# A nanobody against a bacterial Mov34/MPN/PAD-1 family protein

Target sequence: MISIPKKIIEKIAEHAKRDYPIEACGYLTGKDGVVSDIIKMTNTDKSNEHFSFDPNEQFQAVKYARSRGESLIAVYHSHPETPARMSKEDIRLANDVNMKYIIYSVKDDDIKCFSIDKDKNVSEVKIAPV

Starting nanobody, numbered sequentially along the chain: QVQLQESGGGLVQAGGSLRLSCAASAASISDYDMGWYRQAPGKERAAAAAAPVGGFIIAADSVKGRFTISRDNAKNTVYLQMNSLKPEDTAVYYCAAEEVDLDGNKYWGQGTQVTVSS

Here is the predicted structure of the unmutated complex.
Amino acid sequence: MISIPKKIIEKIAEHAKRDYPIEACGYLTGKDGVVSDIIKMTNTDKSNEHFSFDPNEQFQAVKYARSRGESLIAVYHSHPETPARMSKEDIRLANDVNMKYIIYSVKDDDIKCFSIDKDKNVSEVKIAPV
Amino acid sequence: QVQLQESGGGLVQAGGSLRLSCAASAASISDYDMGWYRQAPGKERAAAAAAPVGGFIIAADSVKGRFTISRDNAKNTVYLQMNSLKPEDTAVYYCAAEEVDLDGNKYWGQGTQVTVSS
């Protein structure tokens, strides 16, 4: 389970709709499964089908979380035209077993969270709005 | 202050692999955000991959899925495993160590040349 303030869920959706049809992406910072802030990131691919981060922005996100006594606990991205589920490419690139993977579907106005284990098994994680 | 020495560069054919090593001395890498940067001819130095303290891994899109950064704290060494090399990966590769403070200092190695022939 991951606890996400309703305001932050709304900011994910707003980011995704603003950047449509480009995939929006970013991080959520927090600790002990509780999200405290959102870090909107630049999708350097400028694509409606995939996203990539600028390494310098990733470093700054890490430093921001660290300055709060927190860590990056989730990564989010949007699917402009597909459901909120991990694609084959999302699974292939998901290498951090401690990270939560959040997908917002613009098409379905739906948000889901997933975890992945070391063998690439995907499990849905419950989002608790707070 | 931490001192860094890169090794493992060289000439390799496209599609090949190399492993770069960055041996650190005078300080433990466990206290630093470690990274590999590269500077291609005529380009600015840019991050290729990084391993901040805490196990998070960063990789530039151009190398994602092909390059893997890793730490060996016991050997005080950081590696860059480079697979499926392309001519556009030709660059001088630099190891960097950055103090974890917000305004922390960044220390560089001397660089190692990687040349990928077509």

The structures and binding effects described here all come from computational prediction, and none has been measured.

## CDR2 and its neighbouring loops

Q: What does I58L do to the starting nanobody?

A: The predicted effect is strongly negative. Binder I58, in CDR2, rests against target P55, Q58 and F59, and with leucine there the complex has no reliable modelled arrangement. The two side chains are equal in size and both hydrophobic, but isoleucine branches next to the backbone and leucine one carbon further out, which suggests that shape matters here. The starting design remains the parent sequence, the best so far and the basis for the next variant.

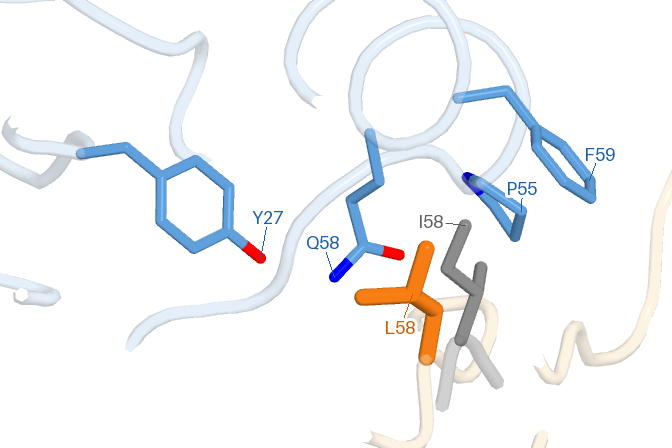
I58L near target Y27, P55, Q58 and F59, with the old side chain in gray, the new one in orange and target residues in blue. Only one of the repeated predictions is pictured each time, with dashes for its possible hydrogen bonds; only those that persist from model to model count as bonds in the text.

Q: How does L102S, in CDR3, compare with the parent sequence?

A: Its predicted effect is neutral. Neither leucine nor serine at binder position 102 keeps a consistent contact with the target, so exchanging a hydrophobic side chain for a small polar one probably costs little in this pose. The substitution is not kept.

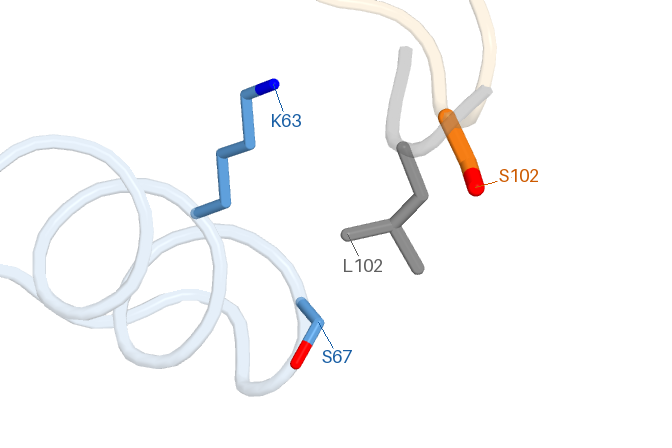
L102S with target K63 and S67.

Q: What follows from D33Y+A59R?

A: A large negative effect is predicted. Binder D33, in CDR1, lies against target F59 and forms a salt bridge with target R66, while binder A59 only grazes target P55 and Q58. Tyrosine removes the charge needed for that bridge, and arginine adds a long, charged side chain to CDR2. The variant cannot be placed with confidence, and either substitution could be responsible. Both are dropped.

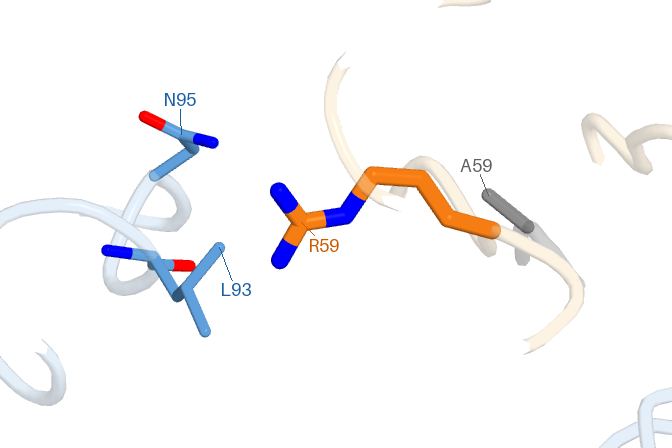
A59R with target L93 and N95.

## Side chains near target V62 and R66

Q: What is the effect of F56Y+L102R?

A: The prediction is essentially neutral. Binder F56, in CDR2, sits among target Y27, V62, L72 and M99. Tyrosine keeps V62 and L72 and adds a hydrogen bond to the L72 backbone, but no longer packs against Y27 or M99, so gains and losses may balance. Binder R102, like the leucine it replaces, finds no lasting partner. The parent sequence is unchanged.

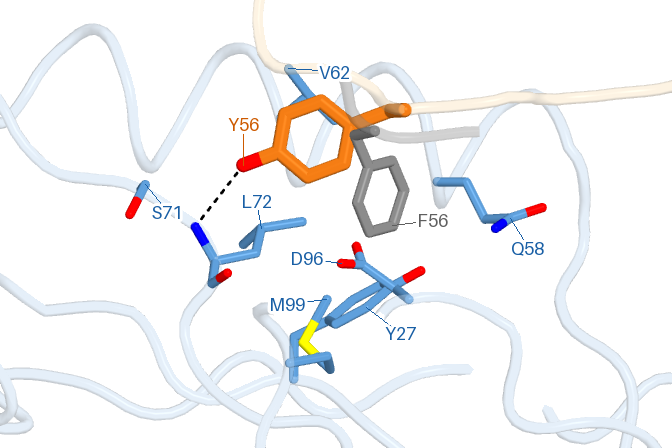
F56Y among target Y27, Q58, V62, L72 and M99.

Q: And F56Y+V100D?

A: Here the predicted effect is negative, and no dependable pose emerges. Binder V100, in CDR3, packs against target R66 in the parent sequence. Aspartate might seem a natural partner for arginine, but it gives up the nonpolar surface that can lie along the arginine's stem. Since F56Y was tolerated alongside L102R, V100D is the likelier cause, though it is not tested alone. The pair is discarded.

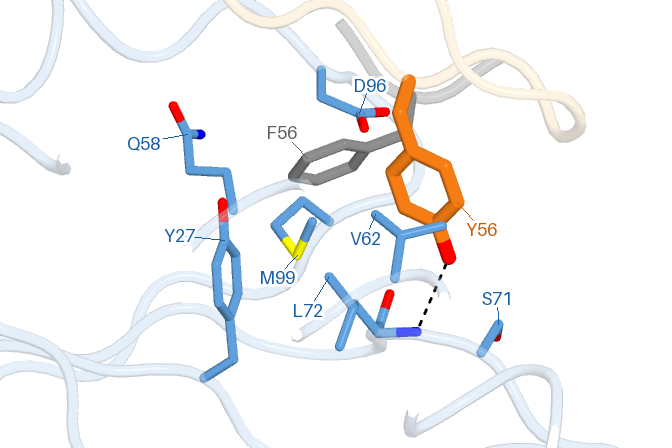
F56Y with target Y27, V62, L72 and M99.

Q: How does the nanobody respond to D33P?

A: This substitution has a strongly negative predicted effect. The aspartate's contacts with target F59 and R66 give way to an uncertain binding mode. Proline cannot form the salt bridge and also restricts the CDR1 backbone, and either change could matter. D33 stays.

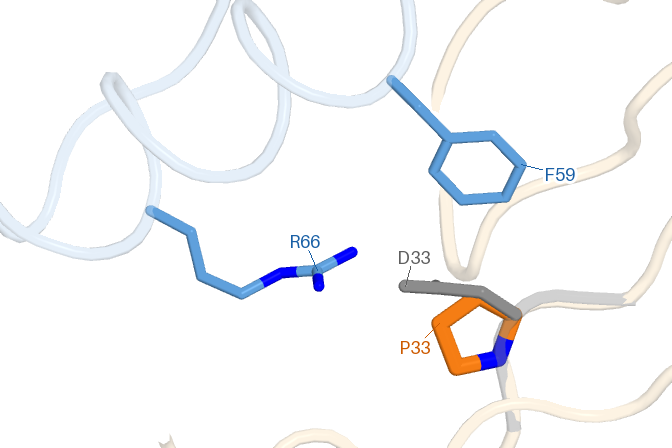
D33P beside target F59 and R66.

## Around binder positions 58 and 59

Q: What happens with D33T+I58L?

A: The predicted effect is negative by a wide margin, with no well-defined complex. Threonine is polar but uncharged, so it cannot replace the salt bridge from binder D33 to target R66. However, I58L is already very damaging by itself at the target P55, Q58 and F59 patch, so this variant says little about threonine. Neither is retained.

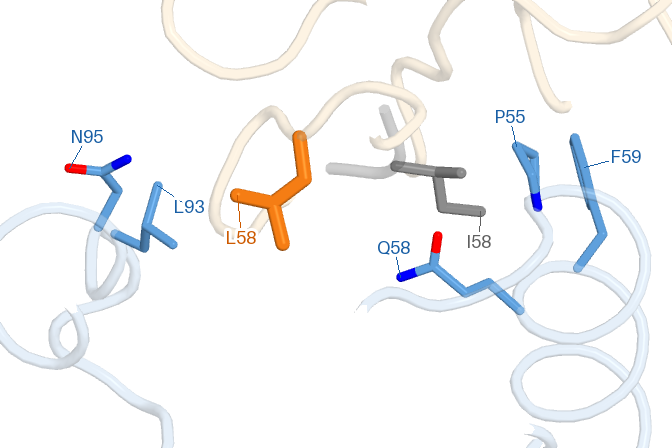
I58L with target P55, Q58, F59, L93 and N95.

Q: How does I58N+L102F fare?

A: Prediction gives a strongly negative effect and no trustworthy pose. Asparagine puts a polar amide where binder I58 meets the rings of target P55 and F59. Binder position 102 has no stable contact in the parent sequence and has tolerated serine and arginine, so I58N is the more plausible cause, although phenylalanine is not cleared. The variant is set aside.

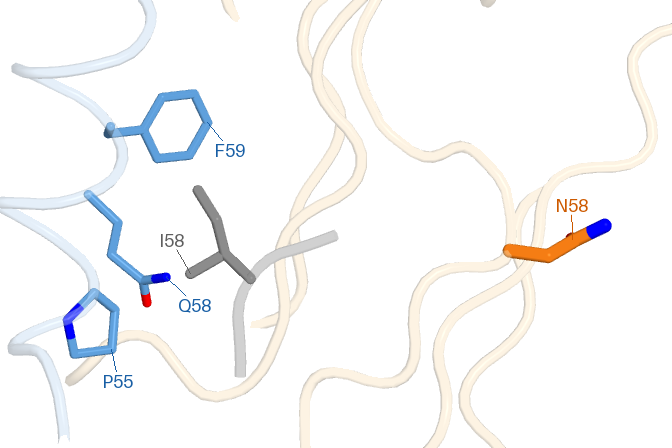
I58N beside target P55, Q58 and F59.

Q: What comes of I58V+A59V?

A: The predicted effect is positive. Binder V58 keeps target P55 and Q58 and exchanges F59 for F53, while binder V59 only brushes target F53 and P55. The nanobody also shifts on the target. Binder A50 gains packing on target P55, and binder P52 on target Q58. Binder F56 stops packing against target Y27, L72 and M99, and its backbone gains a hydrogen bond to Y27.

Valine keeps isoleucine's branch next to the backbone with one carbon fewer, which may let CDR2 settle differently. Neither substitution is tested alone, so the credit belongs to the pair. This variant becomes the parent sequence.

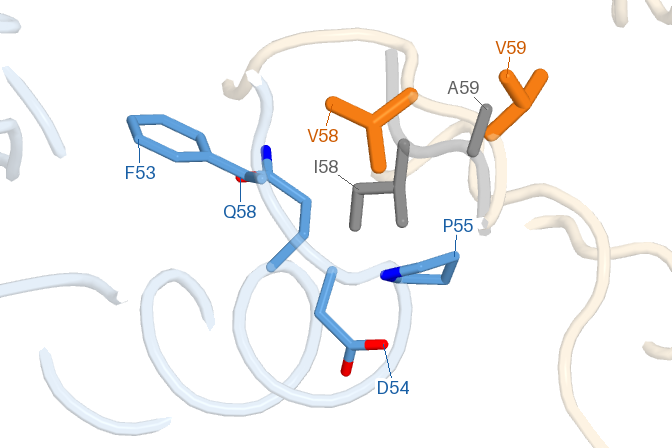
I58V+A59V with target F53, D54, P55 and Q58.

Q: What does V59F do to this parent sequence?

A: Its effect is predicted to be neutral. Despite its size, phenylalanine at binder position 59 makes the same glancing contact with target F53 and P55 as valine. Nearby, binder A50 picks up target Q58. Binder F56 gains packing on target Y27 and D96, but loses F51, F53 and its backbone hydrogen bond to Y27. These exchanges appear to cancel, and V59 stays.

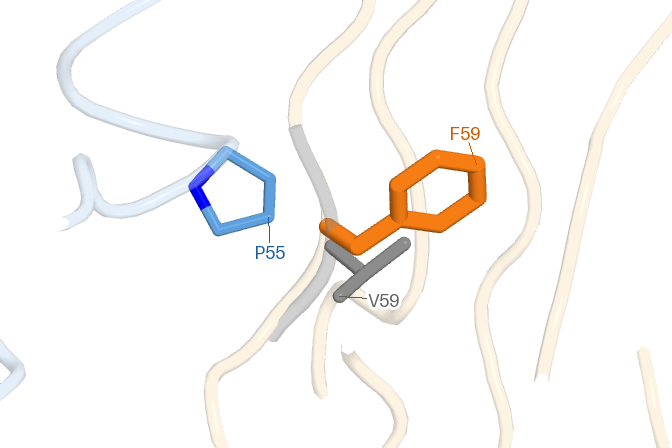
V59F next to target P55.

## The surface around target F59 and K63

Q: What is the result of A50D+F56I?

A: The predicted effect is sharply negative, and the pose becomes unreliable. In the parent sequence, binder A50 of CDR2 fits against target P55 and F59, and binder F56 against target F51, F53, V75 and Y101. Aspartate brings a charge to a nonpolar contact, while isoleucine takes the flat ring out of a largely aromatic cluster. Either could explain the result, and neither is carried forward.

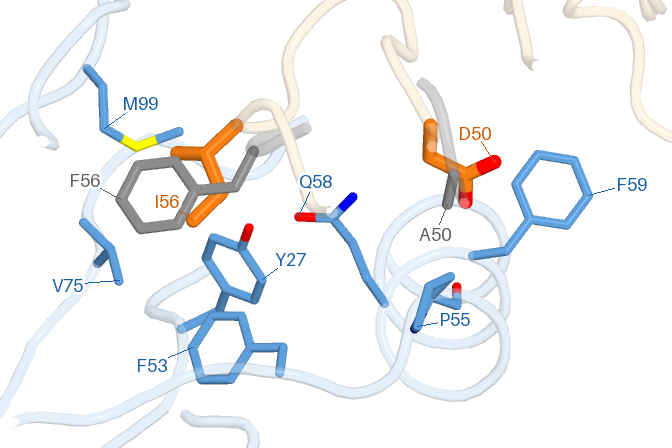
A50D+F56I with target Y27, F53, P55, F59 and V75.

Q: What about E98S+V100W, both in CDR3?

A: A strongly negative effect is predicted, without a credible bound arrangement. Serine cannot maintain the salt bridge from binder E98 to target K63, and tryptophan is far bulkier than the valine that lies against target R66. Lost charge pairing and crowding are both possible causes. The parent sequence stands.

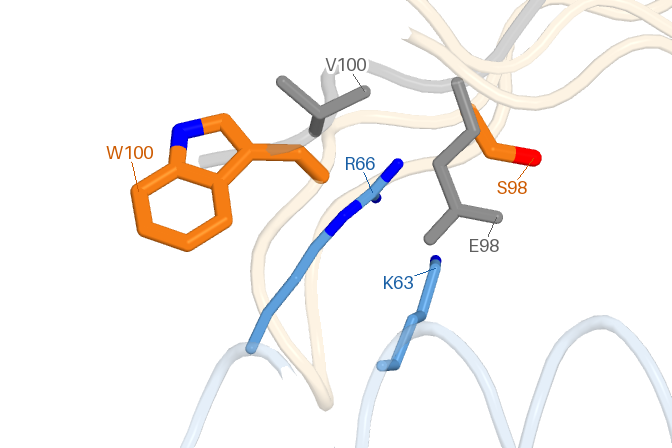
E98S+V100W beside target K63 and R66.

Q: How does I57T+V58I compare?

A: Its predicted effect is large and negative, and the placement of the nanobody is uncertain. Binder I57 has no persistent target contact, whereas binder V58 packs on target F53, P55 and Q58. Isoleucine at 58 was compatible with the starting pose, so it may fit less well beside V59, or threonine at 57 may disturb CDR2. The contacts do not settle the matter. Both substitutions are rejected.

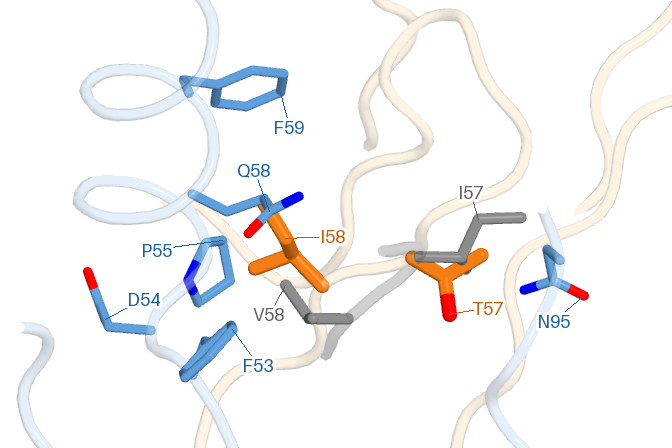
I57T+V58I with target F53, P55, Q58 and F59.

Q: What does F56Y do on its own, with V58 and V59 present?

A: The predicted effect is positive. The ring at binder position 56 leaves target F51, F53, V75 and Y101 for V62, L72 and M99, and tyrosine forms a hydrogen bond to the L72 backbone. The binder backbone keeps its bond to target Q58 but loses the one to Y27. In the framework, binder Y37 gains a hydrogen bond to target N56, and binder D61 packs against and hydrogen bonds to target S52. Binder P52 loses target Q58.

Tyrosine probably suits this pocket by combining a ring for packing with a hydroxyl for anchoring. The same L72 bond brought no net gain in F56Y+L102R, so the benefit seems to depend on the surrounding sequence. F56Y joins the parent sequence.

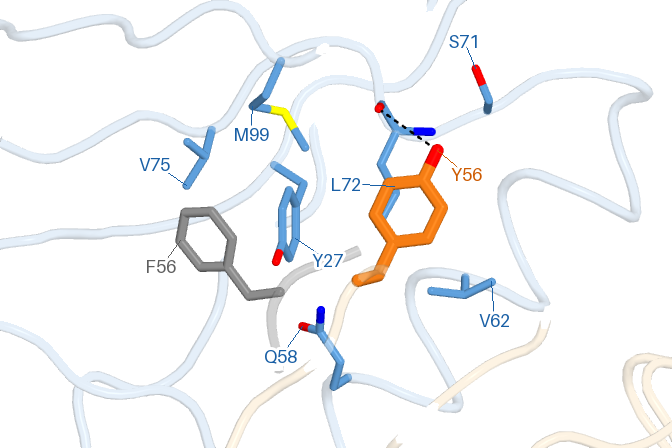
F56Y among target Y27, Q58, V62, L72, V75 and M99.

Q: What is the outcome of G35I+L102D?

A: The effect is predicted to be strongly negative, with no convincing pose. Binder G35, in CDR1, lightly touches target F59, and isoleucine adds bulk where there may be no room. Binder L102 now packs against target K63. Aspartate would give up that nonpolar contact, though it could in principle pair with the lysine. The two contributions cannot be separated, and neither substitution is kept.

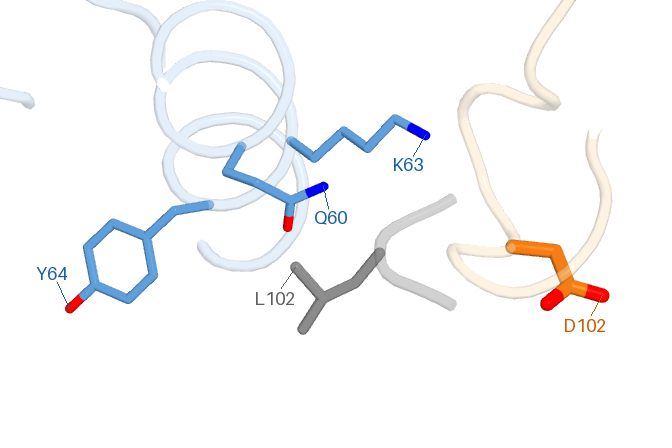
L102D with target Q60, K63 and Y64.

## The whole interface

The best design overall carries F56Y+I58V+A59V. Its predicted effect relative to the start is strongly positive, and its interface is modelled with confidence.

Final sequence: QVQLQESGGGLVQAGGSLRLSCAASAASISDYDMGWYRQAPGKERAAAAAAPVGGYIVVADSVKGRFTISRDNAKNTVYLQMNSLKPEDTAVYYCAAEEVDLDGNKYWGQGTQVTVSS

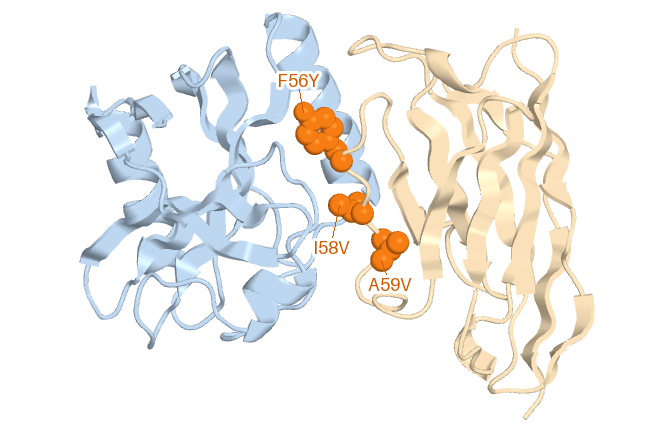
The final complex, with the target in pale blue, the binder in pale orange and side chains that differ from the start as orange spheres.

## What this target wants from a binder

The predictions favor compact, nonpolar side chains against the target helix bearing P55, Q58, F59 and V62. Binder A50, P52 and V58 supply them, with V58 favored together with V59. Position 59 itself makes little contact and also accepts phenylalanine. At binder position 56 they favor an aromatic ring, in this background a tyrosine that packs on target V62, L72 and M99 and bonds to the L72 backbone.

Further along the helix, they favor keeping the acidic binder residues D33 and E98 opposite target R66 and K63, with the modestly sized V100 against R66. Binder framework residues Y37, D61 and K64 add modelled hydrogen bonds to target N56, S52 and the F51 backbone, though none of these positions is varied.

The clearest substitutions to avoid are I58L and D33P, each strongly negative in prediction on its own. The predictions also disfavor variants with a polar residue at binder 57 or 58, a charge at 50, 59 or 100, bulk at 35 or 100, or loss of the ring at 56 or the acid at 98. Those warnings are less certain, because each rests on a pair of substitutions.